# Designing a nanobody against an IS402-like domain protein

The target is an insertion element IS402-like domain-containing protein from Burkholderiaceae.

Target sequence, possibly a single domain: MLQIPLTDADWARVQSLFPVVSSGRGRPRRSDREILNAILWVQQTKEKWHRLPATFPPQQTCYLRYMAWKKTGVLDQVNERLPLCDHELSTC

Starting nanobody, numbered sequentially along the chain: QVQLVESGGGLVQPGGSLRLSCAASGFTVSEALMTWVRQAPGKGPEWIADIYEEGIMYRDDSTKGRFTISRDNAKNTLYLQMTSLKPEDTALYYCTARVLVDLITGIIEEYRGPGTQVTVSS

A model of the two together, with the target as the first chain:
Amino acid sequence: MLQIPLTDADWARVQSLFPVVSSGRGRPRRSDREILNAILWVQQTKEKWHRLPATFPPQQTCYLRYMAWKKTGVLDQVNERLPLCDHELSTC
Amino acid sequence: QVQLVESGGGLVQPGGSLRLSCAASGFTVSEALMTWVRQAPGKGPEWIADIYEEGIMYRDDSTKGRFTISRDNAKNTLYLQMTSLKPEDTALYYCTARVLVDLITGIIEEYRGPGTQVTVSS
Repeated sequence: MLQIPLTDADWARVQSLFPVVSSGRGRPRRSDREILNAILWVQQTKEKWHRLPATFPPQQTCYLRYMAWKKTGVLDQVNERLPLCDHELSTC
Repeated sequence: QVQLVESGGGLVQPGGSLRLSCAASGFTVSEALMTWVRQAPGKGPEWIADIYEEGIMYRDDSTKGRFTISRDNAKNTLYLQMTSLKPEDTALYYCTARVLVDLITGIIEEYRGPGTQVTVSS
């Protein structure tokens, strides 16, 4: 049963999938951990992207990262390393 | 490079129909967050709908049911089918795209087309 936001322990299981990106070239980007938390929340709740709570990073940022991480296989690897909600068991 | 080009606008009588196109190049529409927007003279932008992979989120109740949005991925083009047009639908219609242009840096860029004018008048 996956906690959202991820615990430090669960984040550690997937952290290597999200390489550190240099900062200091203007405005800092949202952390990959915070963006992943939003993606997992949408998957777990089955809510539409426009219903993403304001406590998460901007919905458009999260949506575009979701599309990219899905295309590159990053989300599949996240699903393999984490015990996701029952909605995701049929894809594993 | 990146381009958005709207077409299909024009002068139409009340109750008429138009089909607008937004042709994209330099990125794939199915991988971007696409939006139809309109702006009447002297007013701020009005967001009609956002197009997500799971469906369309209509943001403007006054056009819901009269406007239909579709996407043709093979042509990299969005469409806006408008019916039962009213004088208050008179506006510049354009599409926007938000595109993740670099996965490593996470940079998102926003693009806007020049728009196509729709005028509903007798």

All structures and changes in binding described here are computed predictions, and none has been checked by experiment.

## Candidate 1

Problem: Does L to E at position 103, in CDR3, make the binder stickier to the target?

Solution: No, it is predicted to be far less sticky. Binder L103 rests against target W69, whereas the glutamate variant cannot be placed confidently. A charge may be unwelcome at that spot in the starting pose. The starting design remains the current lead.

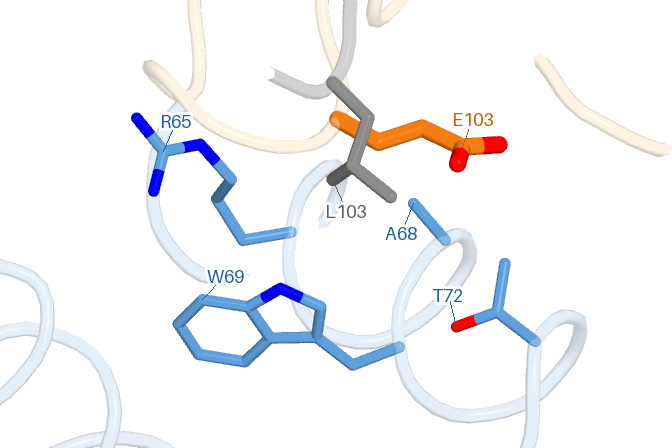
L to E at position 103, laid onto the earlier pose, with the old side chain gray, the new one orange and target R65, A68, W69 and T72 blue. Each close-up shows one of several predicted models, with close polar atoms joined by dashes; only those that persist from model to model count as bonds in the text.

## Candidate 2

Problem: Would E to D at position 54, in CDR2, disrupt binding?

Solution: Yes, predicted binding is severely disrupted. Binder E54 hydrogen-bonds to the backbone of target W49, and with aspartate no reliable pose emerges. Being one carbon shorter, aspartate may fail to reach that backbone.

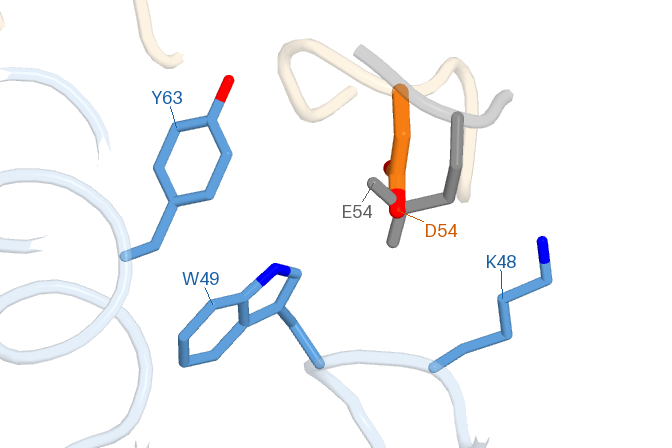
E to D at position 54, with target K48, W49 and Y63.

## Candidate 3

Problem: Is T to N at position 105, in CDR3, predicted to improve on the current lead?

Solution: No, they are roughly equal, so threonine stays. Binder T105 makes a backbone hydrogen bond with target R29, which asparagine only grazes. That bond seems to matter little in this pose.

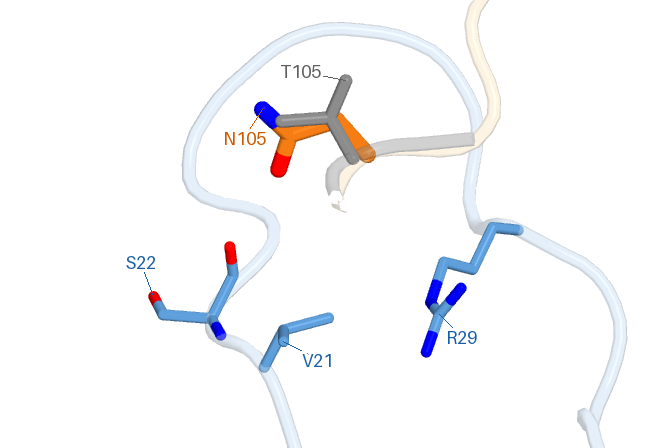
T to N at position 105, with target V21, S22 and R29.

## Candidate 4

Problem: How does Y to I at position 52, in CDR2, affect the thermodynamic favorability of binding?

Solution: It is predicted to go down. Binder Y52 lies against target W49 and Y63 and hydrogen-bonds to target Q59, while the variant's placement is uncertain. Isoleucine has neither ring nor hydroxyl, so it probably cannot reproduce those contacts.

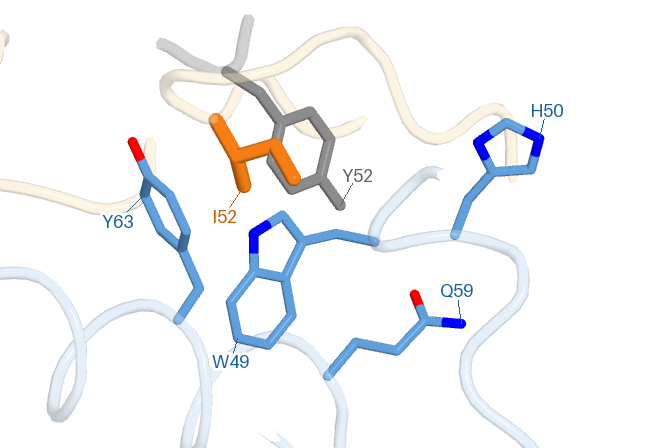
Y to I at position 52, with target W49, H50, Q59 and Y63.

## Candidate 5

Problem: Does E to D at position 31, in CDR1, make the binder stickier?

Solution: No, it is modelled as about equally sticky, and glutamate stays. Aspartate keeps the salt bridge to target K71 but gives up the packing against it, which apparently adds little.

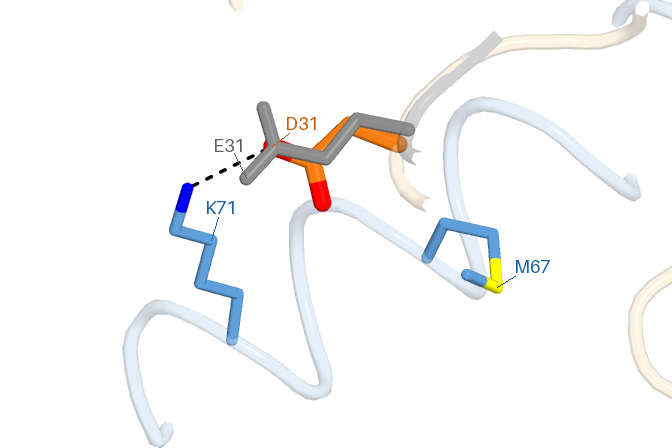
E to D at position 31, with target M67 and K71.

## Candidate 6

Problem: Would L to V at position 103 disrupt binding?

Solution: No, predicted binding looks undisturbed. Leucine's packing against target W69 gives way to a backbone hydrogen bond with target R65, and the two may roughly balance. The current lead keeps leucine.

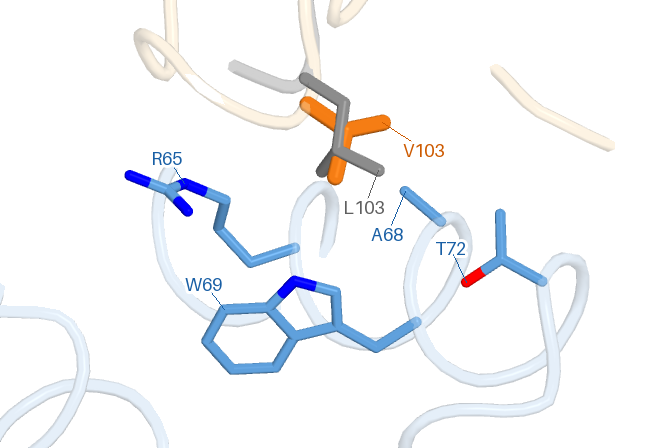
L to V at position 103, with target R65, A68, W69 and T72.

## Candidate 7

Problem: Is G to R at position 55, in CDR2, predicted to improve on the current lead?

Solution: Yes, and it becomes the current lead. Glycine has no consistent target contact, whereas arginine lies against target Y63, and the pose shifts. Binder framework residue W47 now meets target H50, and binder Y52 gains target L64 and M67. Binder E31 loses its packing and salt bridge with target K71, and binder L33 leaves target Y63. The gain may owe as much to this rearrangement as to arginine's own contact.

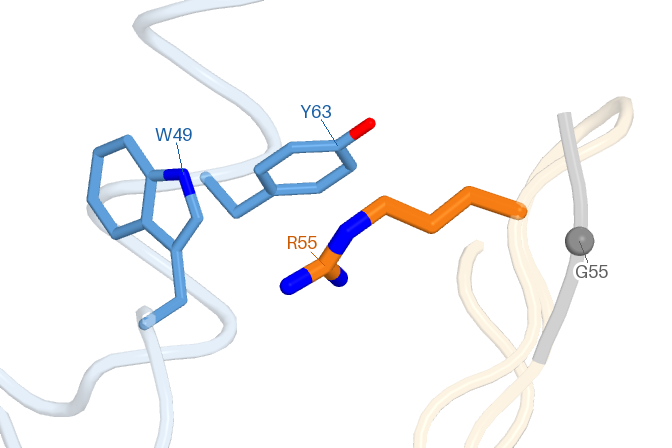
G to R at position 55, with the old binder laid onto the new pose beside target W49 and Y63.

## Candidate 8

Problem: How does G to E at position 106, in CDR3, affect the thermodynamic favorability of binding?

Solution: It is predicted to fall sharply. Binder G106 only brushes target R65, and the glutamate variant finds no dependable pose. A long, charged side chain may not fit here, even with an opposite charge nearby.

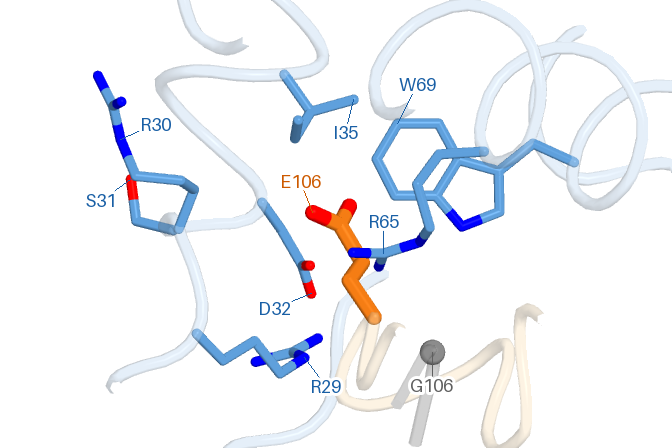
G to E at position 106, laid onto the earlier pose, with target residues including R29, D32, R65 and W69.

## Candidate 9

Problem: Does G to T at position 106 make the binder stickier?

Solution: Yes, it is predicted to be stickier, and the mutation is carried forward. Where glycine hardly reaches target R65, threonine packs against target R65 and W69, hydrogen-bonds to target R29 and R65, and adds a backbone hydrogen bond with that same R29. Its compact pairing of hydroxyl and methyl plausibly suits this partly polar, partly aromatic patch.

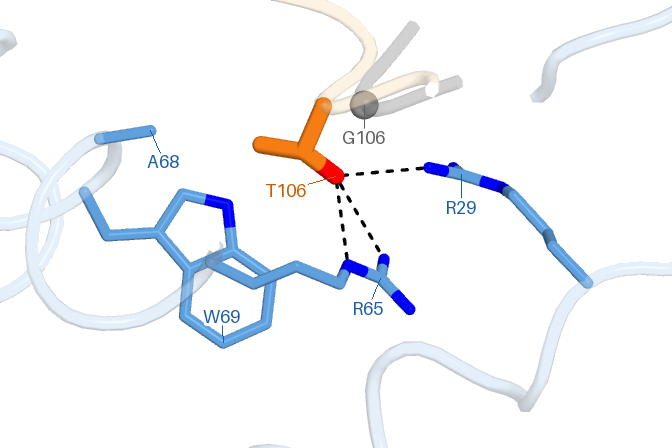
G to T at position 106, with target R29, R65, A68 and W69.

## Candidate 10

Problem: Would R to H at position 55 disrupt binding?

Solution: No, computed binding is about unchanged, and arginine stays. In the current lead, binder R55 rests on target W49 and Y63, whereas histidine only skims target Y63 and M67. Binder W47 gains target Q59, and binder M57 trades target H50 for Y63, which may compensate.

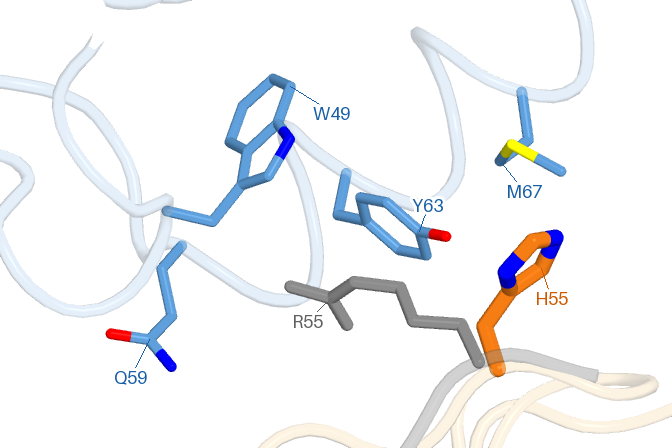
R to H at position 55, with target W49, Q59, Y63 and M67.

## Candidate 11

Problem: Is I to V at position 104, in CDR3, predicted to be an improvement?

Solution: No, it is roughly equal and is not adopted. Isoleucine lightly touches target P19 and T72, and valine just grazes the proline. With so little contact, one carbon fewer probably matters little.

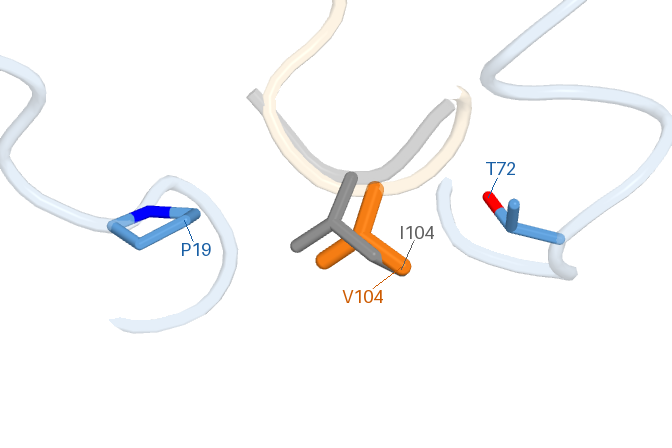
I to V at position 104, with target P19 and T72.

## Candidate 12

Problem: How does T to E at position 105 affect the thermodynamic favorability of binding?

Solution: It goes down in the prediction. Both residues sit against target V21 and make a backbone hydrogen bond with target R29, so the contacts do not explain the decline.

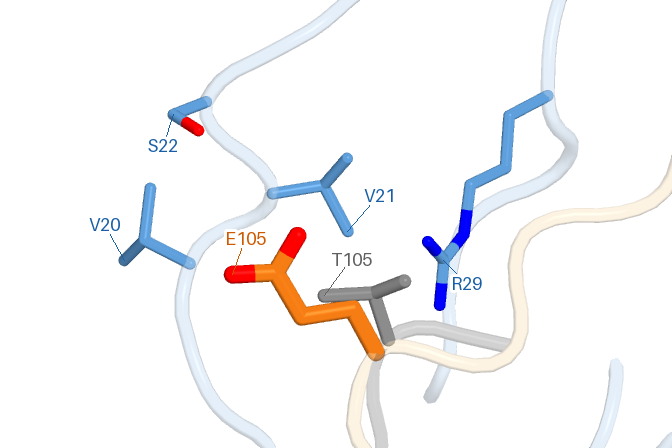
T to E at position 105, with target V20, V21, S22 and R29.

## Candidate 13

Problem: Does I to F at position 107, in CDR3, make the binder stickier?

Solution: No, it is expected to be about equally sticky, and isoleucine stays. Packing moves from target V21 to target R29, while binder T106 loses its hydrogen bonds with that arginine. The ring's new contact may simply offset these losses.

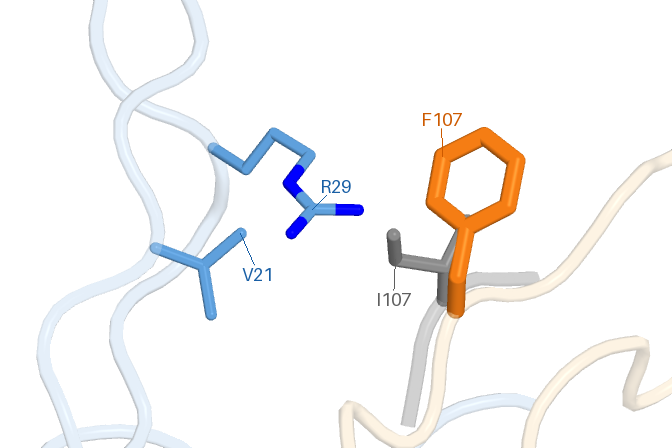
I to F at position 107, with target V21 and R29.

## Candidate 14

Problem: Would L to E at position 103, now made in the current lead, disrupt binding?

Solution: No, it enhances predicted binding and is carried forward. Leucine here sits against target A68, whereas glutamate packs against target K71 and forms a salt bridge with it. Binder E53 loses its own bridge to that lysine, and binder W47 gains target Q59. The same mutation does badly in candidate 1, so the intervening mutations and shifted pose probably bring a positive partner within reach.

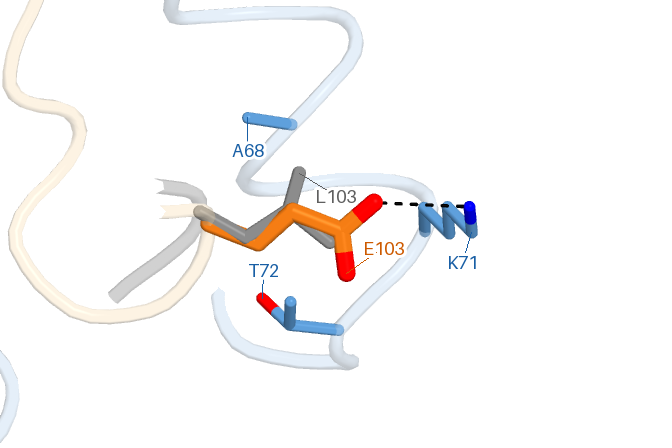
L to E at position 103, with target A68, K71 and T72.

## Candidate 15

Problem: Is I to T at position 107 predicted to improve on the current lead?

Solution: No, it is a step backward. Isoleucine rests on target V21, while threonine scarcely reaches target R29. Binder T106 gains a backbone hydrogen bond with target R65, but binder L100 leaves target L64 and binder E103 loses both contacts with target K71. A smaller, polar residue may support the loop less well.

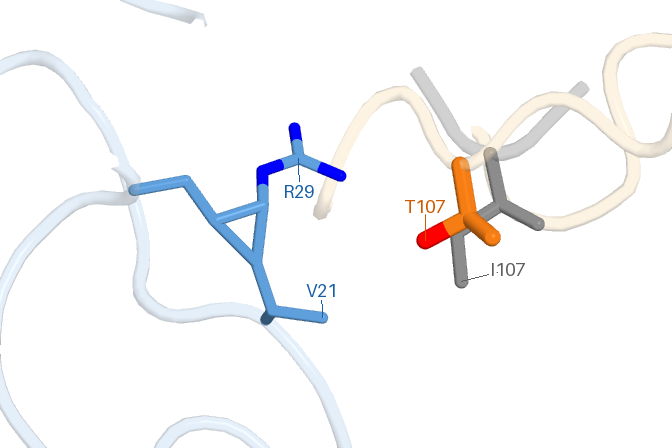
I to T at position 107, with target V21 and R29.

## Candidate 16

Problem: How does Y to F at position 52 affect the thermodynamic favorability of binding?

Solution: It is computed to drop steeply. Both rings pack against target Y63, L64 and M67, and only the contact between binder W47 and target Q59 disappears. The hydroxyl appears important, although these contacts do not account for so large a loss.

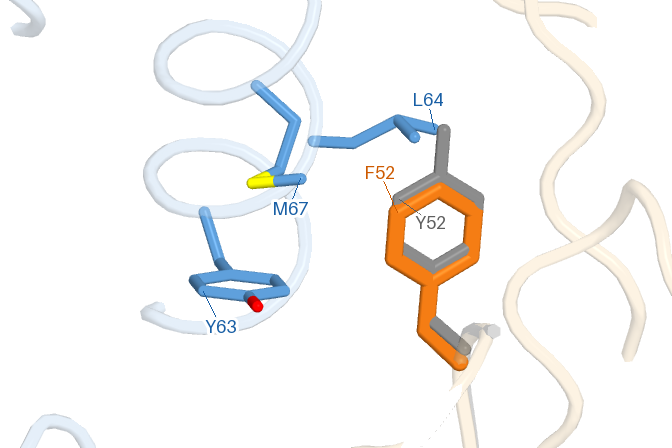
Y to F at position 52, with target Y63, L64 and M67.

## Candidate 17

Problem: Does R to M at position 98, in CDR3, make the binder stickier?

Solution: No, it is predicted to be less sticky. Methionine still lies against target Q60 but replaces arginine's hydrogen bond to target T61 with packing. Binder T35 gains a hydrogen bond to target Q60, while binder L33 loses target L64 and binder W47 loses target Q59 and Q60. Arginine's polar tip may help keep this region seated.

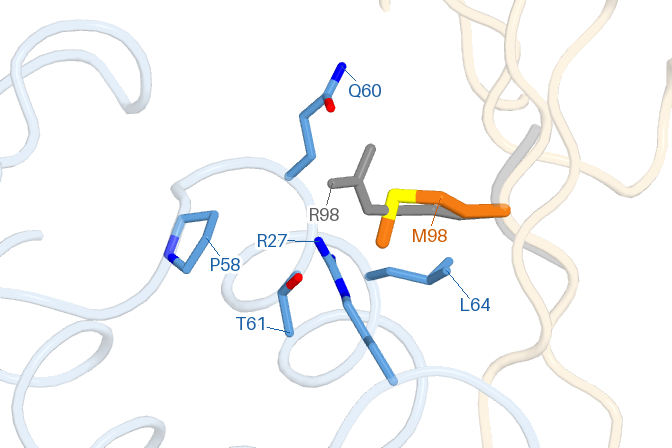
R to M at position 98, with target R27, P58, Q60, T61 and L64.

## Candidate 18

Problem: Would T to F at position 105 disrupt binding?

Solution: Yes, predicted binding weakens. Phenylalanine keeps threonine's contacts with target V21 and R29 and adds packing against target P19. However, packing is lost between binder L100 and target L64, and between binder E103 and target K71. The bulky ring may displace the rest of the loop.

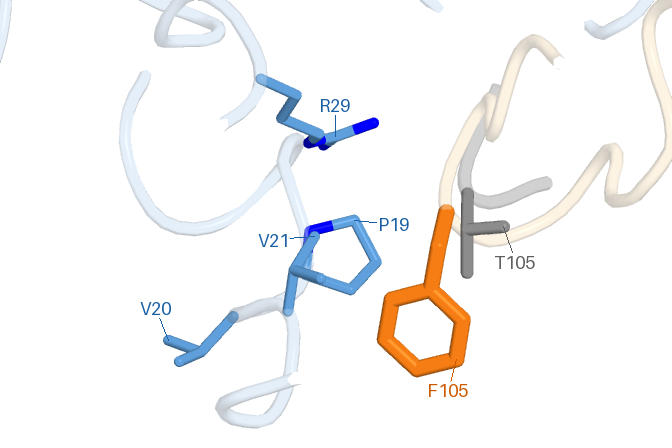
T to F at position 105, with target P19, V20, V21 and R29.

## Candidate 19

Problem: Is M to L at position 57, in CDR2, predicted to be an improvement?

Solution: No, the two are about level, so methionine stays. Leucine retains the packing against target H50 and adds target W49 without evident benefit. Either hydrophobic side chain seems adequate.

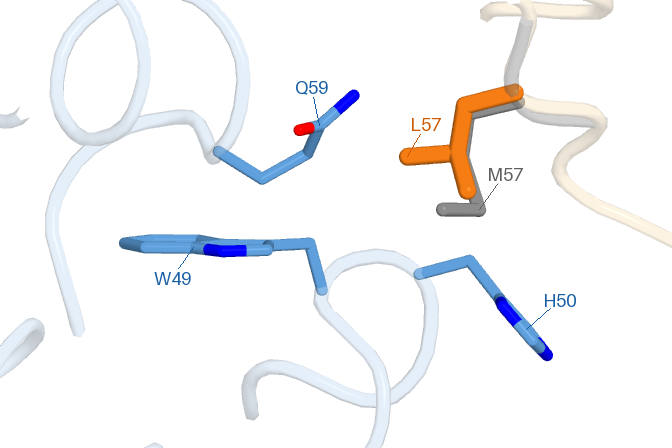
M to L at position 57, with target W49, H50 and Q59.

## The final design

Candidate 14 is the best overall and is predicted to bind far better than the starting design, with a confidently modelled interface. It carries G to R at position 55, G to T at position 106 and L to E at position 103.

Final sequence: QVQLVESGGGLVQPGGSLRLSCAASGFTVSEALMTWVRQAPGKGPEWIADIYEERIMYRDDSTKGRFTISRDNAKNTLYLQMTSLKPEDTALYYCTARVLVDEITTIIEEYRGPGTQVTVSS

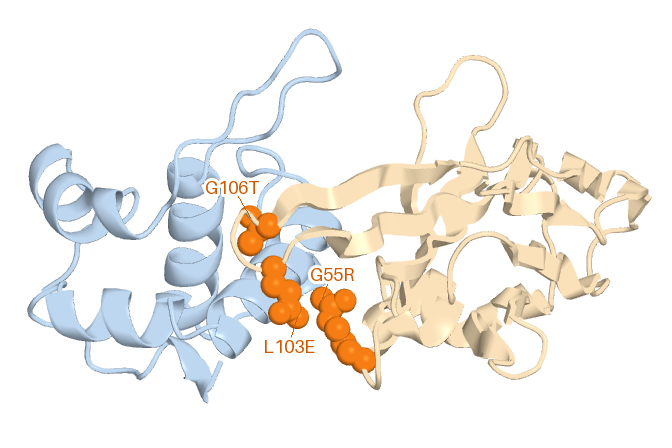
The whole final complex, with the target pale blue, the binder pale orange and the side chains that differ from the start as orange spheres.

## What this target wants from a binder

The modelled interface centers on the target's helical stretch from Q59 to K71. Binder W47, D50 and R98 meet its polar end, target Q59 to T61, while binder L33, Y52, R55, L100 and I108 cover target Y63, L64 and their neighbors. Here the predictions favor tyrosine at binder position 52, hydroxyl included, and hydrogen-bonding arginine at 98. Position 55 does better with arginine than glycine, with histidine about as good as arginine, and 57 accepts methionine or leucine against target H50.

Further along CDR3, the predictions favor compact threonine at 106 against target R65 and W69, threonine at 105 beside target V21, and a sizeable hydrophobic residue at 107. Glutamate at 103 is favored in a pose that lets it reach target K71.

The predictions disfavor glutamate at binder positions 105 and 106, phenylalanine at 105, threonine at 107 and, at least in the starting pose, aspartate at 54. A new contact can come at the cost of others, and a mutation rejected in one pose can deserve another try once the pose changes.